User: What surface does this nanobody cover on its target, a bacterial [ribosomal protein bS18]-alanine N-acetyltransferase?

Target sequence: MEAGDIDEVLEIERESFPKPWTRPMFEGELKNPVAFSYTLTLRPREGVVEIGGYCVLWVVHGEGHILNIAVNPKYRGKGVATRLLSLMLALMKRNMVYEVFLEVRVSNEVARGLYRKFGFRESFVRKNYYGDEDAIVMVLDL

Starting nanobody: QVQLQESGGGLVQPGGSLRLSCAASGTNDDNFGAGWYRQAPGKERELVASILFSGRTVYAESVEGRFTISRDNVKNTLYLQMNSLKPEDTAMYYCRDYPKHSWGQGTQVTVSS

Backbone model:
């Protein structure tokens, strides 16, 4: 992810989450020494390049964190989230990560189902994490 | 939205001590990771110390044995105890809550004779 991607990323973000990240949040992660920010770009036709999805993750010693993952609504149901998650986990393995954490809204059964298929287990609840909902912390041992 | 405020910086002689504080507001979350970072002029920001979700503490090699990270969940406050300070510890110090995404304004630490 480059600074020039952030306008398109913010459009997807606002369509994807009840409480979307802001421009300063994405810009802050580009400057964060432990953060990795990726876009998955697609070429649906000649001369057209679009962001299919994006992610932000942290690697801190042997622990990884998935902070944000989103799919462009235009490309939902096409395996973009699975590809991004596989990319993130492969990166984390290369960086000697042995435990991966994420937060997910209790109500987001689709995302929770996807994470379970990757081997994530539900660990504990962070009360009122989103301001309007609790988060489930999910953990994957690598 | 979580708001972070760093404090406790200042001017200190080599060998001295400081205790940095990071007060979080807008959260009542007892089990979160957190970290202290620093940035010297003209340098990139670096991780100094972390409390991981496991509760394990991690330190940069340059500060291990001298700095101690701790957390008071009742006060929602993260601490960095800094002992045996050296001129190379001079930097702006920032705290950050995992996985919350805001940077505070930072607190300046200056180690000079």
């Amino acid at each position: 992810m480059e600074a020039g991607d952030i306008d398109e990323v913010l459009e997807i973000e606002r369509e994807s989450f009840p409480k979307p990240w802001t421009r300063p949040m994405f810009e802050g992660e580009l400057k964060n020494p432990v953060a990795f920010s990726y876009t998955l770009t697609l070429r649906p036709r000649e001369g057209v390049v679009e962001i299919g999805g994006y992610c932000v993750l942290w690697v801190v010693h042997g622990e990884g964190h998935i902070l944000n993952i989103a799919v462009n609504p235009k490309y939902r149901g096409k395996g973009v989230a699975t590809r991004l998650l596989s990319l993130m986990l492969a990166l984390m393995k290369r960086n000697m990560v042995y435990e991966v954490f994420l937060e997910v809204r209790v109500s987001n059964e689709v995302a929770r189902g996807l994470y379970r298929k990757f081997g994530f287990r539900e660990s504990f609840v962070r009360k009122n994490y989103y301001g309007d909902e609790d988060a489930i912390v999910m953990v994957l041992d690598l | 939205q979580v708001q972070l405020q760093e404090s406790g910086g200042g001017l200190v002689q080599p060998g001295g001590s400081l205790r940095l504080s990071c007060a979080a507001s807008g959260t009542n979350d007892d089990n979160f990771g957190a970290g202290w970072y620093r940035q010297a002029p003209g340098k990139e920001r670096e991780l100094v110390a972390s409390i991981l979700f496991s509760g394990r503490t991690v330190y940069a090699e340059s500060v291990e044995g001298r700095f101690t990270i701790s957390r008071d969940n009742v006060k929602n406050t993260l601490y960095l105890q800094m002992n045996s300070l050296k001129p190379e510890d001079t930097a702006m110090y920032y705290c950050r809550d995992y996985p919350k995404h805001s940077w505070g304004q930072g607190t300046q630490v200056t180690v000079s004779s």

Expert: It covers a patch of strands, a helical stretch and nearby loops, where aromatic and aliphatic side chains mix with charged ones. The structures and binding outcomes here are all computed, with no measurements behind them. Numbering is sequential along each chain, not an antibody scheme.

User: Report the expected outcome of the binder changes Asp29→Phe and Pro99→Arg, relative to the start.

Expert: Binding is likely impaired. Asp29 in CDR1 forms a salt bridge with target Arg126, and Pro99 in CDR3 rests against target Leu67 and Tyr129. The mutant has no reliable pose. Losing the charge pair or replacing a compact ring with a long cation could each be responsible.

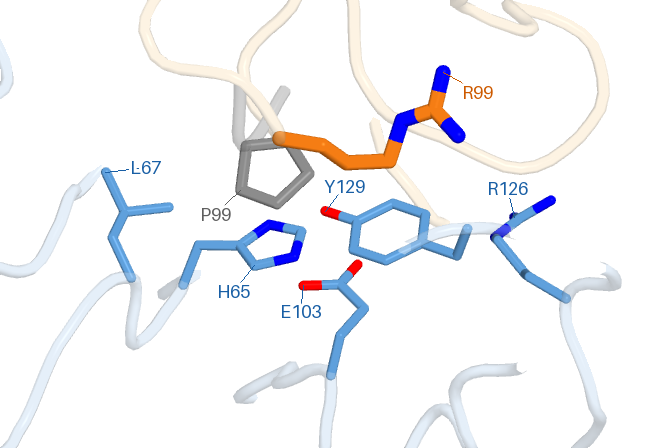
Pro99→Arg near target Leu67, Arg126 and Tyr129, with the old side chain gray, the new one orange and target residues blue. Throughout, dashed lines are the polar contacts of just the one model drawn; the text counts only contacts that most of the models share.

User: True or false: Val58→Ser with Pro99→Asp would favor binding over the starting design.

Expert: False; the pair is predicted to disfavor it. Val58 in CDR2 leans on target His61, so both changes put polar groups where nonpolar ones pack. That may be the cost, but the mutant cannot be placed with confidence and neither change is isolated.

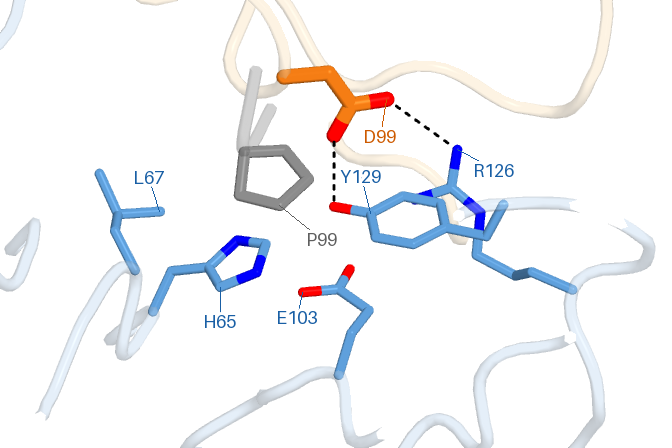
Pro99→Asp with target His65, Leu67, Arg126 and Tyr129.

User: What's the binding outcome of Phe53→Met?

Expert: A predicted improvement, making this the best design so far. Phe53 in CDR2 packs against target His65, Phe101 and Phe124, while its backbone hydrogen-bonds to target Glu63. Methionine keeps all of this except the Phe124 contact. A flexible hydrophobic chain may fit more easily than a rigid ring, though the contacts show no obvious gain.

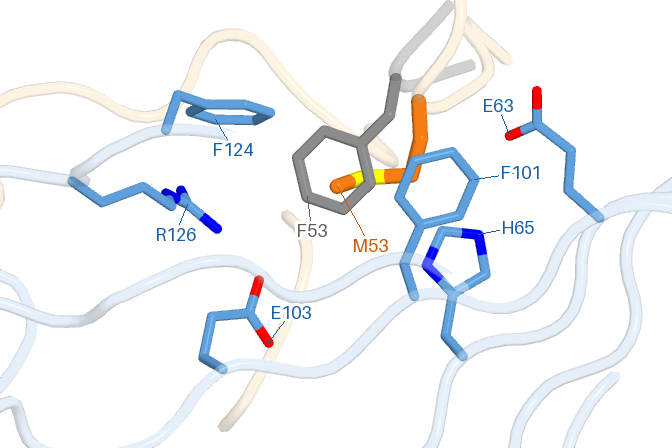
Phe53→Met among target Glu63, His65, Phe101 and Phe124.

User: Does Arg96→Lys tend to improve or spoil binding, compared with that design?

Expert: Here it is predicted to spoil it badly. Arg96 in CDR3 forms a salt bridge with target Glu29 and lies against target Trp58, and the mutant yields no trustworthy pose. Lysine keeps the charge, so arginine's reach or flat guanidinium group may matter in this particular sequence.

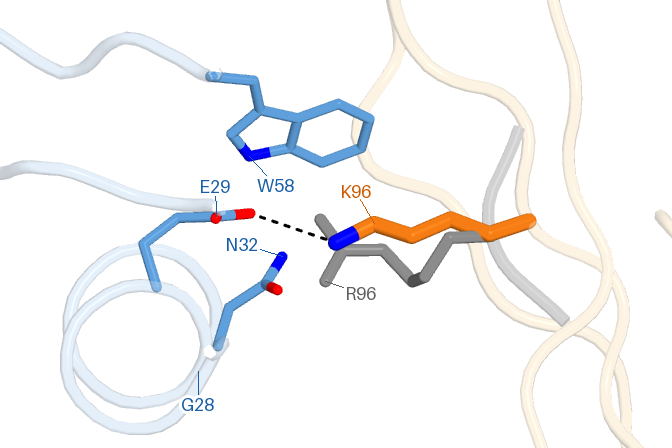
Arg96→Lys beside target Glu29, Asn32 and Trp58.

User: Report the expected outcome of Leu52→Ile, relative to the best design so far.

Expert: Binding is likely much impaired. Leu52 in CDR2 nestles against target Val60 and Glu63, whereas the mutant has no dependable placement. Isoleucine is similarly hydrophobic but branches closer to the backbone, which suggests that shape matters here.

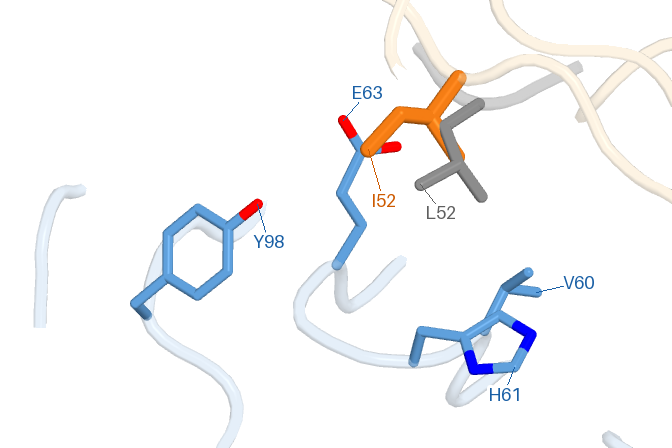
Leu52→Ile near target Val60, His61 and Glu63.

User: True or false: Asp30→Thr with Ser54→Tyr would favor binding.

Expert: False; predicted binding is about the same, and the pair is not kept. Position 30 in CDR1 only grazes target Arg126, before and after. In CDR2, Ser54 hydrogen-bonds to target Glu63, and tyrosine trades that for packing on target Phe101. The aromatic contact may offset the lost polar one.

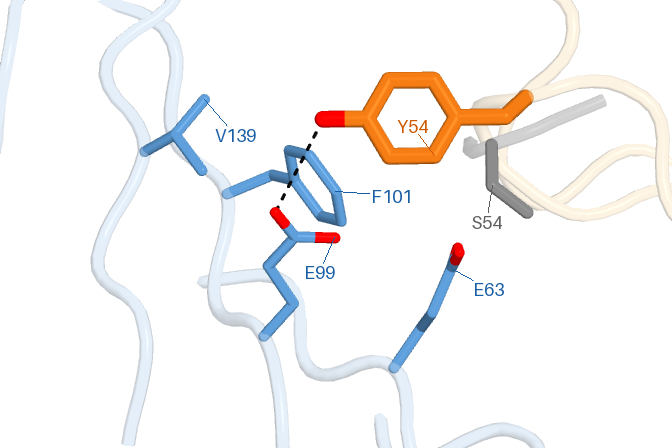
Ser54→Tyr with target Glu63, Glu99 and Phe101.

User: What's the outcome of Ser54→Tyr together with Arg96→Lys?

Expert: A large predicted reduction. The changes remove the serine that bonds to target Glu63 and the arginine that pairs with target Glu29, and no convincing pose emerges. Lys96 alone fares similarly, so Tyr54 apparently does not rescue it.

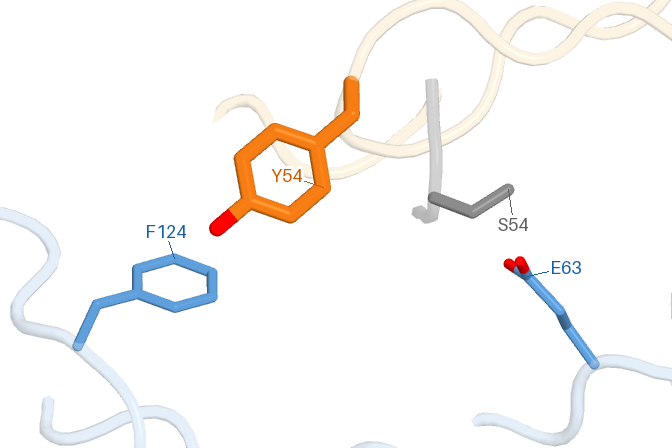
Ser54→Tyr with target Glu63 and Phe124, the mutant laid onto the earlier design's pose.

User: Does Ser54→Leu tend to improve or spoil binding?

Expert: It tends to spoil it in the predictions. Like tyrosine, leucine gives up the hydrogen bonds to target Glu63 and packs on target Phe101. Elsewhere, the binder's framework Trp103 loses its packing and hydrogen bond with target Gly28. Leucine may be a poorer substitute for the serine contacts, or may shift the binder's seating.

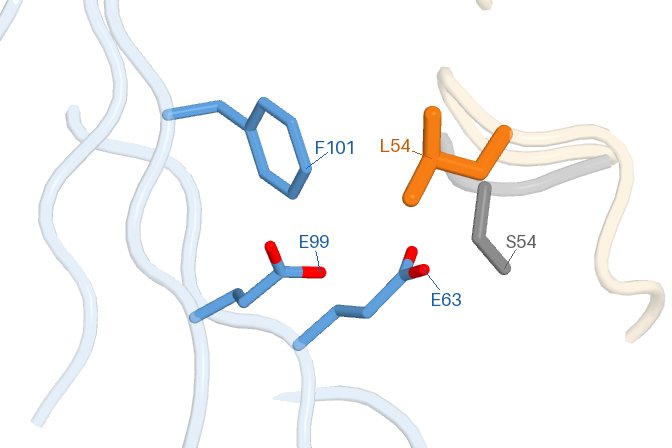
Ser54→Leu with target Glu63, Glu99 and Phe101.

User: Report the expected outcome of Asn28→Glu with Asp97→Phe.

Expert: Binding is likely comparable, so the Met53 design stays. Position 28 in CDR1 has no persistent target contact either way. Asp97 in CDR3 just brushes target Trp58, and phenylalanine finds no steady partner. Binder Trp103 gains packing on target Pro33, without a net predicted benefit. Both changes seem peripheral to the interface.

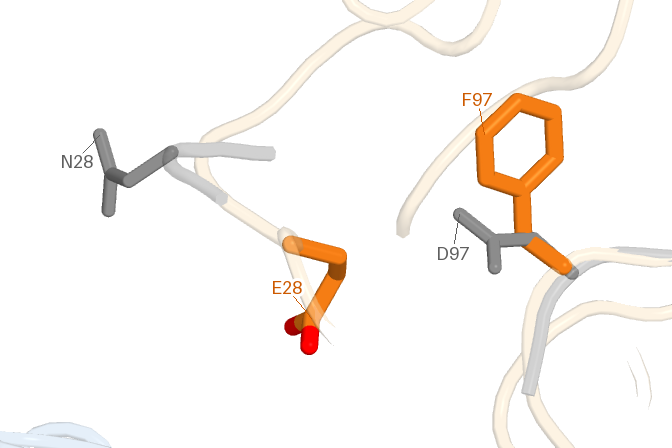
Asn28→Glu and Asp97→Phe, the old binder laid onto the new pose, with no target residue near enough to draw.

User: True or false: Val58→His would favor binding.

Expert: False; binding is predicted to be essentially unaffected, and valine stays. Both side chains pack against target His61, so this contact seems to accept a polar ring as readily as a small hydrophobe.

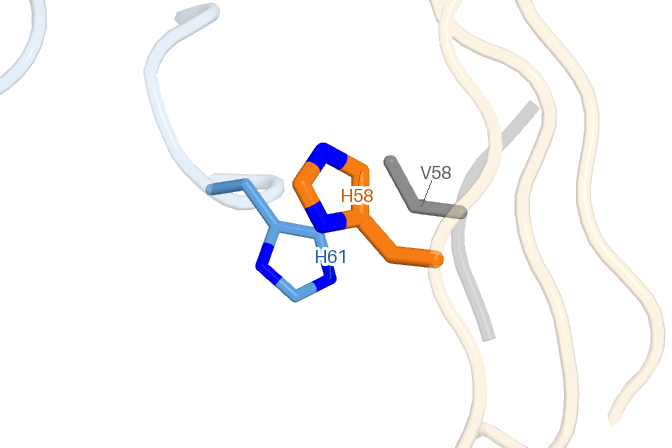
Val58→His next to target His61.

User: What's the outcome of Ser54→Tyr with Tyr98→Asp?

Expert: A predicted improvement, and both changes join Met53 in the best design so far. Tyr54 gives up the bonds to target Glu63, but packs on target Glu99 and Phe101 and hydrogen-bonds to that glutamate. The binder's Tyr98, in CDR3, packs on target Trp58, His65 and Leu67 and has a backbone hydrogen bond with target Arg126; aspartate only skims target Tyr129.

Binder Pro99 moves off target Tyr129 and gains Trp58, while binder Arg56 loses its hydrogen bond to the target's own Tyr98. Removing the bulky ring may let CDR3 settle differently, but neither change can take the credit alone.

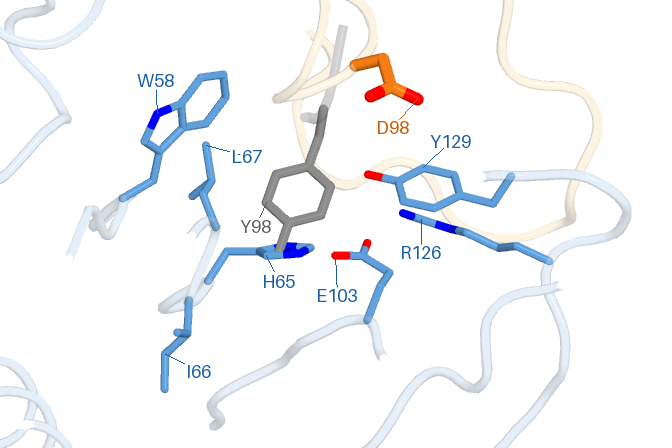
Tyr98→Asp among target Trp58, His65, Leu67, Arg126 and Tyr129.

User: On that design, do Arg56→Lys and Arg96→Lys together tend to improve or spoil binding?

Expert: They are predicted to improve it, and both carry forward. Position 56 in CDR2 has no lasting target contact before or after. Lys96 retains the salt bridge with target Glu29 and the packing on target Trp58. Binder Asp30 gains packing and a backbone hydrogen bond with target Arg126, and binder Pro99 reaches target Trp21. Meanwhile, binder Tyr54 lets go of target Glu99, and binder Lys100 leaves target Tyr129.

Lys96 fares badly in the earlier mutants, so its effect evidently depends on context. The neighboring Asp98 might accommodate it, or Lys56 might contribute.

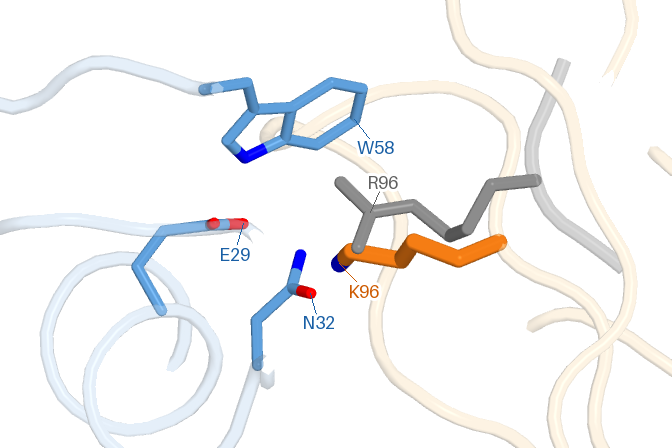
Arg96→Lys with target Glu29, Asn32 and Trp58.

User: Report the expected outcome of Lys100→Val, relative to the best design so far.

Expert: Binding is likely much impaired. Both residues at this CDR3 position pack on target Met25, but binder Pro99 loses its contact with target Glu29. That hardly explains so large a drop. Lysine's charge may matter, or the branched valine may distort the loop.

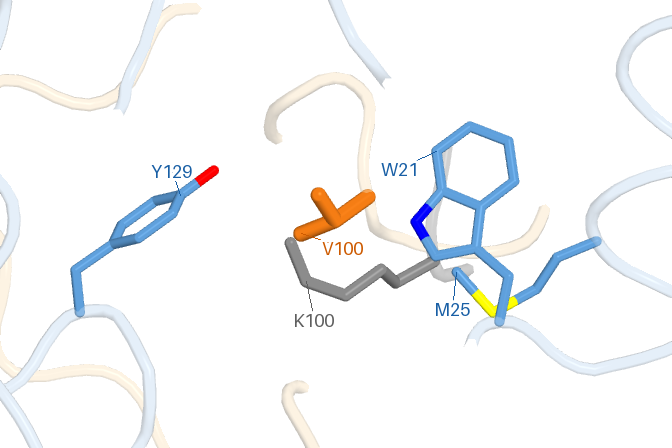
Lys100→Val near target Trp21, Met25 and Tyr129.

User: True or false: Met53→Val with Pro99→Lys would favor binding.

Expert: False; the pair is predicted to disfavor it strongly. Met53 packs on target Phe101 and bonds through its backbone to Glu63, while Pro99 now sits among target Trp21, Glu29, Trp58 and Leu67. The mutant has no reliable pose. Valine may be too short, and lysine may suit proline's largely nonpolar surroundings poorly, but their effects cannot be separated.

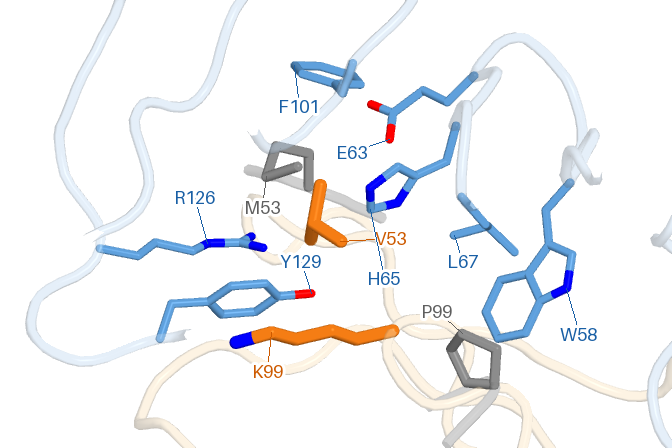
Pro99→Lys and Met53→Val with target Trp58, Glu63, Leu67 and Phe101, the mutant laid onto the earlier design's pose.

User: What's the outcome of Asp30→Arg with Val58→Asn?

Expert: A large predicted reduction. Asp30 now engages target Arg126 through a salt bridge, packing and a backbone hydrogen bond, whereas arginine makes only glancing contact with it and with target Phe124. Asn58 still packs on target His61.

Binder Tyr54 loses target Phe101, and binder Pro99 loses target Glu29. New contacts from binder Phe32, Ser50 and Met53, to target Phe101, His61 and Phe124 respectively, do not compensate. Replacing a charge pair with like charges is a plausible cause, although Asn58 may contribute.

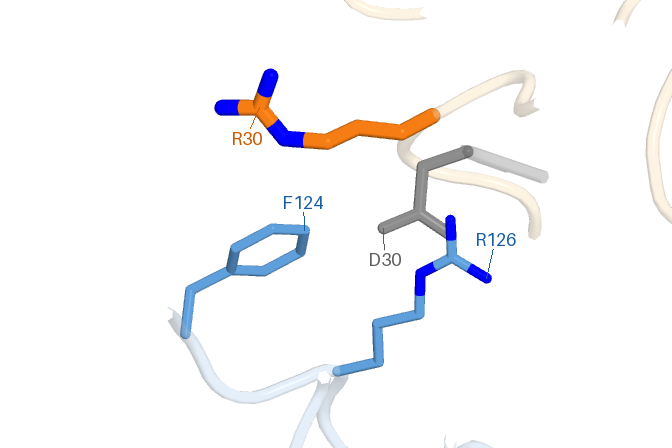
Asp30→Arg beside target Phe124 and Arg126.

User: Which design is best overall?

Expert: The one carrying Phe53→Met, Ser54→Tyr, Arg56→Lys, Arg96→Lys and Tyr98→Asp. It is predicted to bind far better than the start, with moderate confidence in its modelled interface.

Final nanobody: QVQLQESGGGLVQPGGSLRLSCAASGTNDDNFGAGWYRQAPGKERELVASILMYGKTVYAESVEGRFTISRDNVKNTLYLQMNSLKPEDTAMYYCKDDPKHSWGQGTQVTVSS

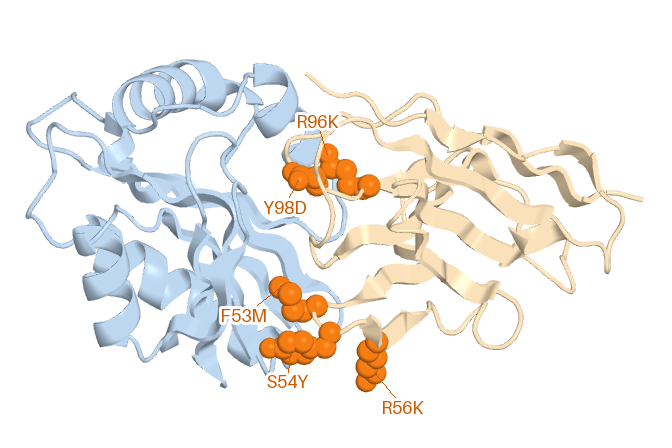
The final complex, with the target pale blue, the binder pale orange and the side chains that differ from the start as orange spheres.

User: What does this target want from a binder?

Expert: The predictions favor hydrophobic packing supported by complementary charges. In CDR2, that means leucine at 52 against target Val60 and Glu63, with methionine at 53 and tyrosine at 54 against target Phe101. Position 58 accepts valine or histidine beside target His61. In CDR1, an acidic residue at 30 suits target Arg126.

In CDR3, the models favor a cation at 96 for target Glu29 and Trp58, proline at 99 against the target's tryptophans and Leu67, and lysine at 100 by target Met25. Lysine at 96 is favored only alongside Tyr54, Lys56 and Asp98. The binder's framework Tyr37, Leu47 and Trp103 cover the target stretch from Gly28 to Val34.

The predictions argue against isoleucine at 52, leucine at 54 and valine at 100. Charged residues at 99, valine at 53 and arginine at 30 also look best avoided, though each appears only alongside another change.